An antibody Fv against an Acinetobacter LysM protein

Our starting design was an antibody Fv that sat on its target mainly through the heavy chain. The target was a LysM peptidoglycan-binding domain-containing protein from Acinetobacter, possibly just one domain of it. Every structure and every change in binding you will meet here was predicted, and none was measured.

The target sequence: TLSQAVHNRTAKSSPKAVVAGKNTEKYTVKAGESLNAIASRAGISVRELAEMNALKANANLQRGQNIVIPKTVVEYKVKRGDTLIGLASKYGLETTLLAELNNLTPSTQLRIGDIIKVPNL

The starting heavy and light variable domains: VH: QVQLQQSGAELVKPGASVKLSCKASGYTFTYYDMHWVKQRPGQGLEWIGEIFPGNGETNYNQIFEGKATLTVDKSSTTAYLQLSSLTSEDSAVYYCAREGYPPGQFLYWGQGTSVTVSS VL: DIVMTQSPSSLTVTAGEKVTMTCKSSQSLFSSEHKENLLTWYQQIPGQPPKLLIYWATNRLSGVPDRFTGSGSGTDFTLTISSVQAEDLAVYYCQNKDDDSATFGVGTKLELK

This is the structural model for those sequences.
């Protein structure tokens, strides 16, 4: 799962604001979700997710609570010599998957300066 | 537990280059910015720049452009600071520091690497 | 570029005294994106790397003693130590970090008589 980001939701009164940084995104907790389950889907330890949110690792989450999660996909600026095949190999995925992530075909020629999405490995 | 282990002290001649390393462990290396900070003997802290290991993007303090080059090796979870054309002004302790959450704070610091430039 | 001015440059006090030191920035550190003041306080004990004390102007990092208090907003910030202990001998740095750059103040050195 590359991202579990959801639409912005109207915040209820909360004692502490949750603010996403450059490399994270807001996530609204669903009914019954634990910090551990969210961390597992984001590919990080519960300790890391808790740290990102100024929470204890055993914190109980409430439905509708906003937290931050890491972005699992980042933007990459195409450099001279880059190809979809070469970048896919560098990031350890099939060329077709990288192309699909970017709404491209595997044969698409990249242009220097293009912004494309790549996995945050 | 998060750990930033820096390479050992360097004694180098003027005009040379040096490459310092910062081995990260205990967290997901590609999710946090890594910063480098210079501290001359008896003086304050000076931000060199930052690198995001996820995509390799860098931002430099303007005064270090041309002097410092930041890179990462994701496979070894190691960040590097290369200093070129060394002068006595480059003699300092160099720290790596990982940005924490919420953003804007350097939560974890390496132990520092001393660089001494002498003829 | 933001200039961070710390004062005083040094303080000599008796253990148990209240200490106040200031950090002034050349422009507001309030981030409309984060709705917080992007000002951090660090403590550096001689021979050690800096240690984070206060983030976003007023938030004490877990494990930092209650005697440390950060306050202020905009361009004027204060670090207060309500009752100085021997282990508080250090240099204290303020810092601003935004998306593009980071700037440290020159530091305030705390000494005990």
């Amino acid at each position: 799962t590359l991202s579990q980001a959801v639409h912005n939701r109207t915040a209820k009164s909360s004692p502490k604001a949750v603010v996403a940084g450059k490399n994270t995104e807001k996530y609204t907790v669903k009914a019954g979700e634990s910090l551990n389950a969210i961390a597992s889907r984001a590919g990080i330890s519960v300790r890391e997710l808790a740290e990102m949110n100024a929470l204890k690792a055993n914190a109980n989450l409430q439905r509708g609570q906003n937290i931050v999660i890491p972005k699992t996909v980042v933007e990459y600026k195409v450099k001279r010599g880059d190809t979809l095949i070469g970048l896919a190999s560098k990031y350890g995925l099939e060329t077709t998957l990288l192309a699909e992530l970017n709404n491209l075909t595997p044969s698409t020629q990249l242009r220097i300066g293009d912004i494309i999405k790549v996995p945050n490995l | 537990q998060v750990q930033l282990q820096q390479s050992g002290a360097e004694l180098v001649k003027p005009g040379a280059s040096v490459k310092l390393s910062c081995k990260a462990s205990g967290y997901t290396f590609t999710y946090y910015d890594m910063h480098w900070v210079k501290q001359r003997p008896g003086q304050g802290l000076e931000w060199i720049g930052e690198i995001f290991p996820g995509n390799g993007e860098t931002n430099y303090n303007q005064i270090f452009e041309g002097k410092a080059t930041l890179t990462v090796d994701k496979s070894s979870t190691t960040a590097y600071l290369q200093l070129s054309s060394l002068t006595s002004e480059d003699s300092a302790v160099y720290y790596c520091a990982r940005e924490g959450y919420p953003p804007g704070q350097f939560l974890y610091w390496g132990q520092g690497t001393s660089v001494t430039v002498s003829s | 570029d933001i200039v961070m001015t710390q004062s005083p440059s040094s303080l000599t006090v008796t253990a148990g005294e209240k200490v106040t030191m200031t950090c002034k920035s050349s422009q507001s550190l309030f981030s409309s994106e984060h709705k917080e003041n992007l000002l951090t306080w660090y403590q550096q004990i001689p021979g050690q790397p800096p240690k984070l004390l206060i983030y976003w102007a007023t938030n004490r990092l877990s494990g930092v003693p209650d005697r440390f208090t950060g306050s202020g907003s905009g361009t004027d910030f204060t670090l207060t130590i309500s009752s100085v202990q021997a282990e508080d001998l250090a240099v204290y740095y303020c810092q601003n970090k935004d998306d593009d750059s980071a700037t440290f103040g020159v530091g305030t050195k705390l000494e005990l008589k």

Binder residues carry the prefix H: or L: and are numbered sequentially along each chain, not by an antibody scheme. Residues without a prefix belong to the target.

At the outset, CDR-H1 stretched from the helix bearing Glu48 and Met52 to the target's last residues, Asn120 and Leu121. CDR-H2 lay against Asn23, Val74 and Glu75, while CDR-H3 reached Val19, Glu51 and Met52. The light chain touched Val19 through L:His34 and L:Trp56. A script chose the mutations, making each on the best design so far, which I will call the working design.

The first design changed H:threonine 30 to serine and H:glycine 54 to lysine. H:Thr30, in CDR-H1, had hydrogen-bonded to Asn120 and Leu121 and rested against the latter. H:Gly54, in CDR-H2, had only grazed Val74, Tyr91 and Asn120. Should the binder carry both mutations, the prediction went, its affinity would fall. No reliable pose emerged. Losing threonine's methyl group or crowding the glycine's space could each have been responsible.

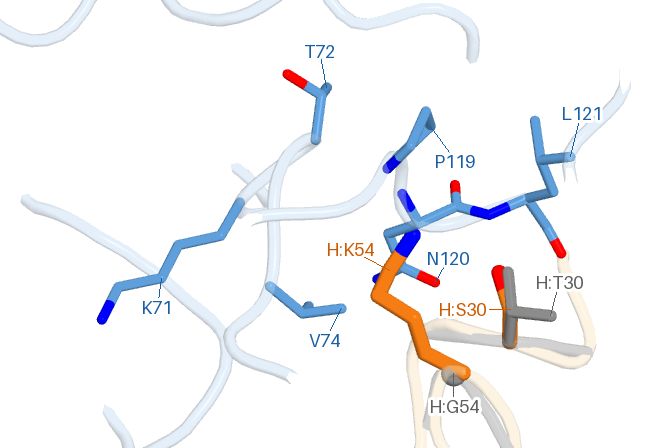
H:Thr30 to serine and H:Gly54 to lysine are laid onto the earlier pose near Val74, Asn120 and Leu121, with old side chains gray, new ones orange and target residues blue. Dashes in these pictures mark polar contacts in a single prediction; a bond that most other predictions lack is treated as absent in the text.

Next came H:tyrosine 27 to phenylalanine, at a CDR-H1 position that just brushed Glu48. With this mutation, the binder likely ranked above the starting design, and it became the working design. The phenylalanine hardly touched Glu48 either, although H:Tyr101 gained packing against Thr24. Removing the hydroxyl may have let the loop settle differently, but the local contacts did not explain the gain.

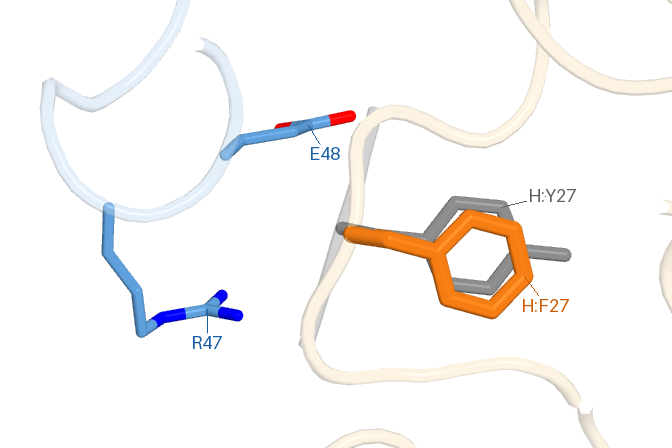
H:Tyr27 to phenylalanine is shown beside Arg47 and Glu48.

We then had H:asparagine 55 to aspartate, in CDR-H2, where the asparagine had hydrogen-bonded to the backbone of Glu75. Relative to the working design, this made the predicted interaction far weaker. The complex could not be placed with confidence. Aspartate keeps asparagine's shape but trades a hydrogen-bond donor for a negative charge, which may have been costly in this particular sequence.

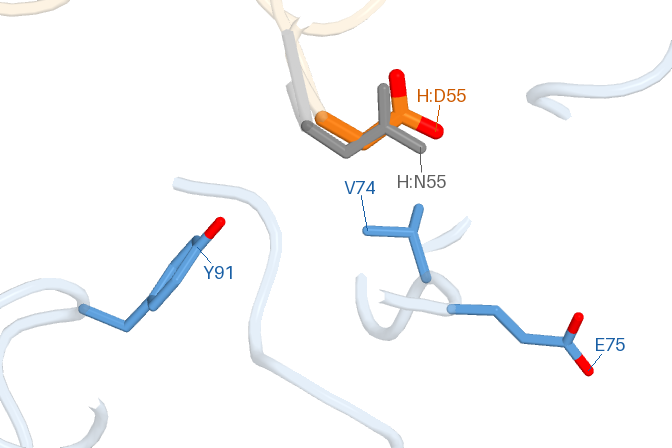
H:Asn55 to aspartate is laid onto the earlier pose near Val74, Glu75 and Tyr91.

In the same loop, H:phenylalanine 52 to asparagine replaced a ring that had leaned on Asn23. Introduced into the binder, it gave a lower predicted affinity. The asparagine did hydrogen-bond to Asn23, and CDR-H3 picked up contacts with Asn53 and Val19. However, the backbone bond from H:Thr30 to Asn120 disappeared, as did the bond from H:Asn55 to Glu75 and the packing of H:Tyr101 on Thr24. The ring probably helped seat the neighboring loops in a way that a small polar group could not.

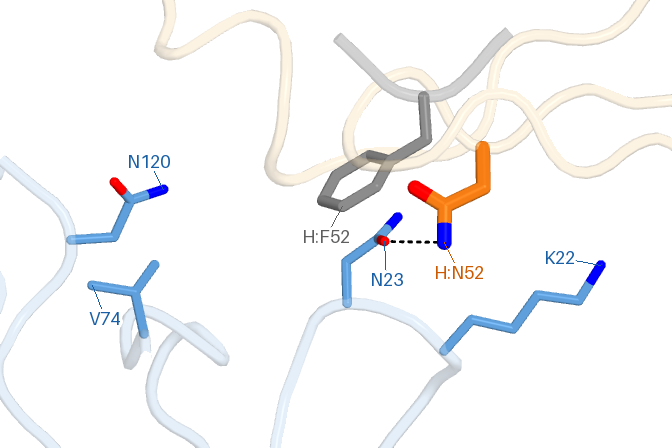
H:Phe52 to asparagine is shown with Lys22, Asn23, Val74 and Asn120.

Another design paired H:phenylalanine 27 to arginine with L:aspartate 99 to isoleucine. The phenylalanine had skimmed Glu48, and the aspartate, in CDR-L3, had skimmed Lys22. Were the binder to carry this pair, its affinity was expected to drop sharply. There was no dependable pose. Arginine may have disturbed the shape of CDR-H1, or isoleucine may have removed a useful charge near Lys22.

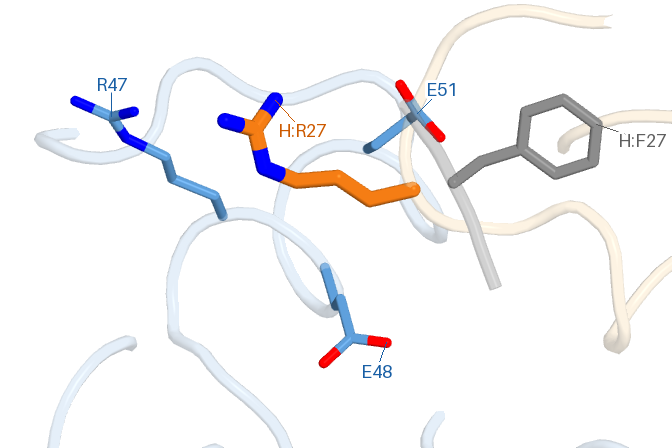
H:Phe27 to arginine is shown near Arg47, Glu48 and Glu51.

After that came H:tyrosine 31 to phenylalanine, with H:glycine 54 to histidine. H:Tyr31 had nestled against Ile44, Pro70 and Asn120 and hydrogen-bonded to the backbone of Ala42, while the glycine made only glancing contacts. With these mutations, the binder likely ranked far below the working design. Its position on the target was uncertain. Phenylalanine lacks the hydroxyl for that bond, and histidine adds bulk where there had been no side chain, so either could have hurt.

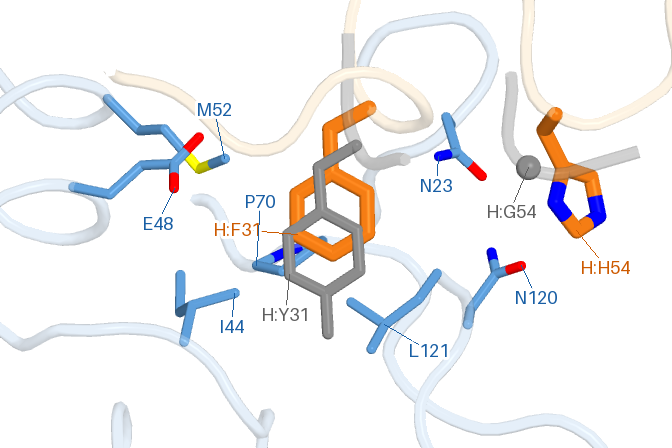
H:Tyr31 to phenylalanine and H:Gly54 to histidine are shown with target residues including Ile44, Met52, Pro70 and Asn120.

The next design combined H:phenylalanine 27 to tyrosine, at the edge of Glu48, with H:threonine 30 to tyrosine, where the threonine had hydrogen-bonded to Asn120. Relative to the working design, the modelled interaction became much weaker. No convincing complex formed. Since the starting design had docked with H:Tyr27, suspicion fell mainly on position 30, where a large ring probably could not reproduce threonine's close fit.

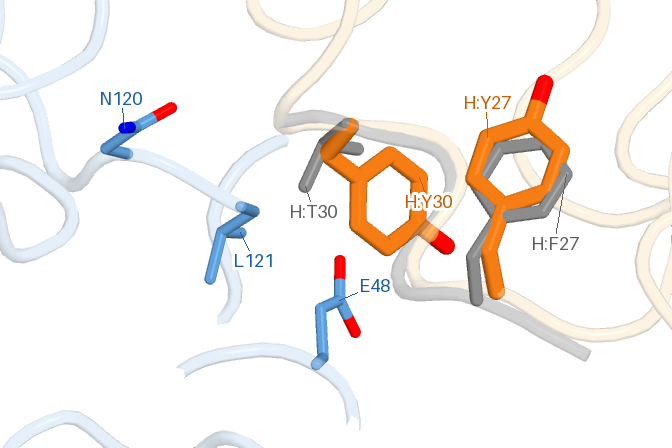
H:Phe27 to tyrosine and H:Thr30 to tyrosine are shown with Glu48, Asn120 and Leu121.

Then H:threonine 28 to lysine arrived together with H:asparagine 55 to aspartate. H:Thr28 had hydrogen-bonded to Glu48 through both backbone and side chain, and H:Asn55 had bonded to the Glu75 backbone. Introduced together, they gave a greatly improved predicted affinity, and both were carried into the working design. H:Lys28 kept the backbone bond and lay along Ile44, while H:Asp55 rested on Val74. H:Thr30 regained its hold on Leu121, and H:Tyr31 packed against Ala42. Salt bridges from H:Asp33 to Lys22 and from H:Arg98 to Glu51 were lost.

Remember that this same aspartate had fared very badly alone, so adding the lysine reversed its outcome. Lysine's long hydrocarbon stem may have seated CDR-H1 more snugly against Ile44. The lysine was never tried alone, though, so we could not tell whether the aspartate now helped or was merely tolerated.

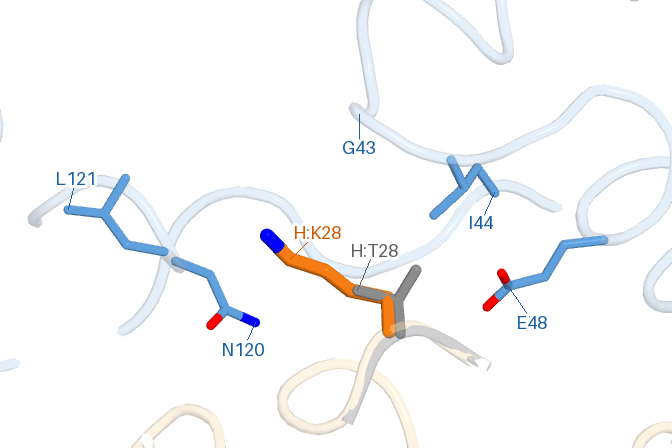
H:Thr28 to lysine is shown with Gly43, Ile44, Glu48, Asn120 and Leu121.

In CDR-H3, H:tyrosine 101 to glutamine replaced a ring that had packed against Thr24 and Met52. Should the binder carry glutamine here, its affinity was predicted to fall steeply. No trustworthy pose was found. A flexible amide was presumably a poor substitute for a broad aromatic face against methionine.

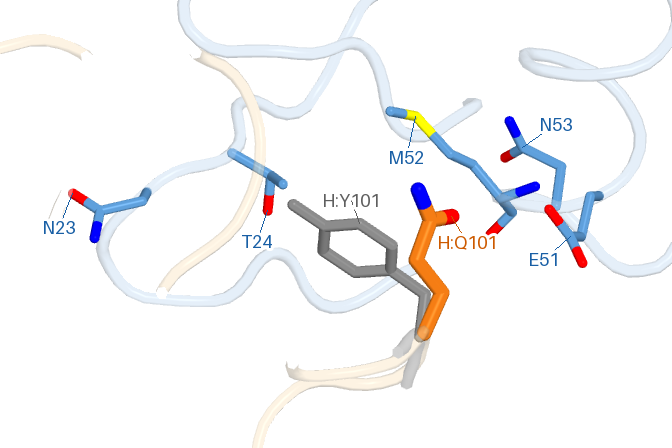
H:Tyr101 to glutamine is laid onto the earlier pose near Thr24, Glu51 and Met52.

We next had H:phenylalanine 27 to leucine and H:aspartate 55 to leucine. The first residue had scarcely met Glu48, and the second had sat against Val74. With both leucines, the binder likely ranked far beneath the working design. The placement was unreliable. Leucine might seem a natural neighbor for valine, but CDR-H2 may have needed a polar residue here, or CDR-H1 its aromatic ring.

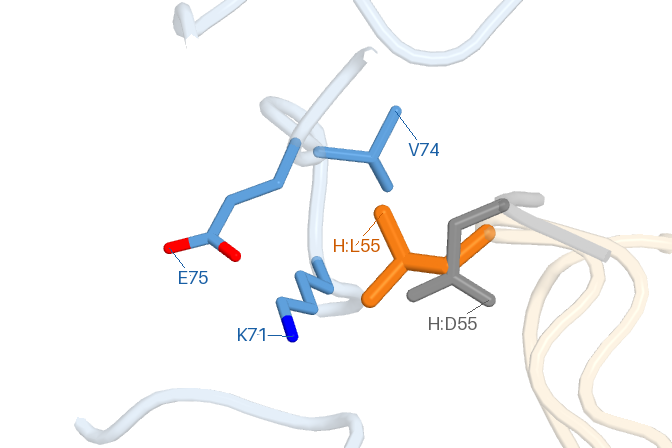
H:Asp55 to leucine is laid onto the earlier pose near Lys71, Val74 and Glu75.

Within CDR-H1, another design joined H:threonine 30 to tyrosine with H:aspartate 33 to tyrosine. The threonine had held Asn120 and Leu121, and the aspartate had hydrogen-bonded to Asn23. Relative to the working design, the pair made the computed interaction far weaker. Again the pose was unresolved. This fitted the idea that position 30 had little room, although the second ring could also have contributed.

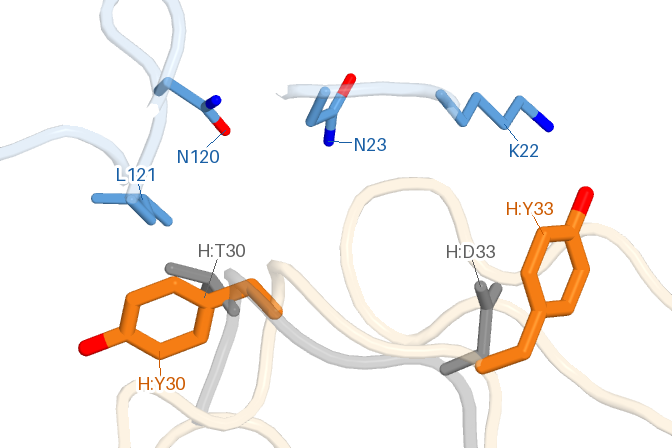
H:Thr30 to tyrosine and H:Asp33 to tyrosine are shown with Lys22, Asn23, Asn120 and Leu121.

H:tyrosine 101 to serine returned us to the ring lying against Thr24 and Met52. Introduced into the binder, serine reduced the predicted affinity. It still touched Met52 but no longer reached Thr24. Both substitutions here thus suggested that the ring's surface mattered, though the contacts did not say why serine cost less than glutamine.

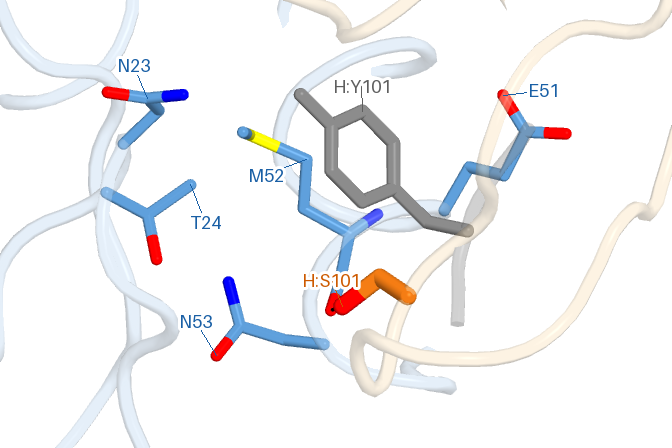
H:Tyr101 to serine is shown with Asn23, Thr24, Glu51, Met52 and Asn53.

H:asparagine 59 to histidine altered a CDR-H2 residue on the fringe of Lys22. Were the binder to carry it, affinity was expected to fall a long way. The histidine remained just as peripheral. H:Asp33 recovered its salt bridge to Lys22, but the positive L:Lys97 also came close to that lysine. Packing was lost between H:Tyr31 and Ala42, H:Tyr32 and Glu48, and H:Pro103 and Gly21. Repulsion and looser packing plausibly outweighed the restored bridge.

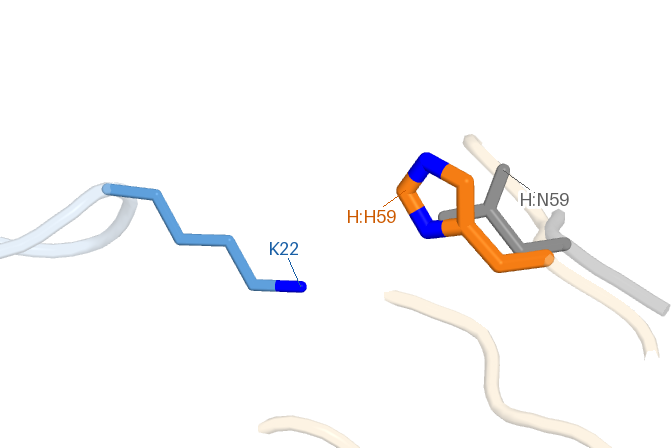
H:Asn59 to histidine is shown beside Lys22.

H:lysine 28 to threonine was paired with L:histidine 34 to glutamine. The lysine had engaged Ile44 and Glu48, and the histidine, in CDR-L1, had leaned on Val19. With these mutations, the binder likely ranked far below the working design. It had no credible pose. This recreated the pairing of H:Thr28 with H:Asp55 that had fared so poorly before, which left the glutamine's own effect unknown.

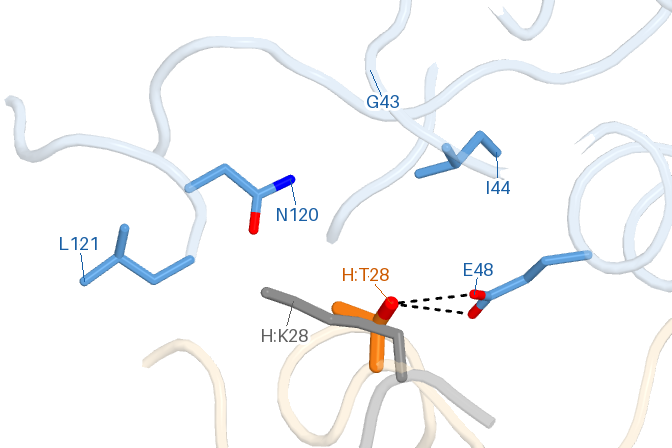
H:Lys28 to threonine is shown with Gly43, Ile44, Glu48, Asn120 and Leu121.

The best design overall therefore carried H:tyrosine 27 to phenylalanine, H:threonine 28 to lysine and H:asparagine 55 to aspartate. It was predicted to bind far better than the start, although confidence in its interface was only moderate.

Its sequence: VH: QVQLQQSGAELVKPGASVKLSCKASGFKFTYYDMHWVKQRPGQGLEWIGEIFPGDGETNYNQIFEGKATLTVDKSSTTAYLQLSSLTSEDSAVYYCAREGYPPGQFLYWGQGTSVTVSS VL: DIVMTQSPSSLTVTAGEKVTMTCKSSQSLFSSEHKENLLTWYQQIPGQPPKLLIYWATNRLSGVPDRFTGSGSGTDFTLTISSVQAEDLAVYYCQNKDDDSATFGVGTKLELK

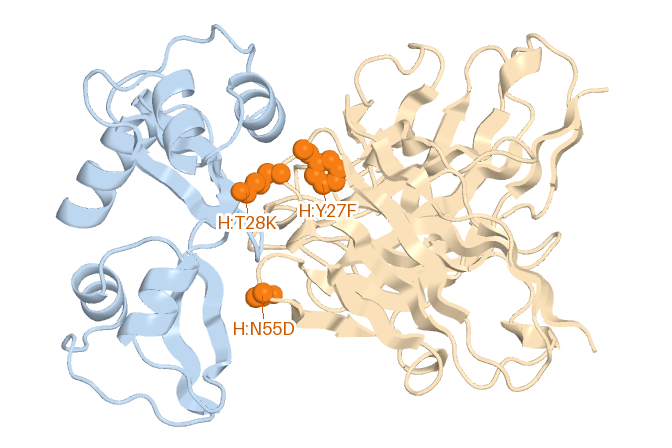
The whole final complex is shown with the target pale blue, the binder pale orange and the side chains that differ from the start as orange spheres.

So what did this target want? The predictions favored a closely fitted CDR-H1, with phenylalanine at H:27, a long lysine at H:28 against Ile44, and a small hydrogen-bonding threonine at H:30 beside Asn120 and Leu121. They favored aromatic rings at H:52 against Asn23 and at H:101 against Thr24 and Met52. Aspartate at H:55 was favored only alongside H:Lys28. H:Tyr31, H:Asp33, H:Gly54, L:His34 and L:Asp99 seemed worth keeping, although they were only ever changed in pairs.

The predictions argued against bulk at H:30, against trading those rings for polar side chains, and against histidine at H:59 near Lys22. Throughout, they tended to favor preserved packing across the loops over any single added hydrogen bond or salt bridge.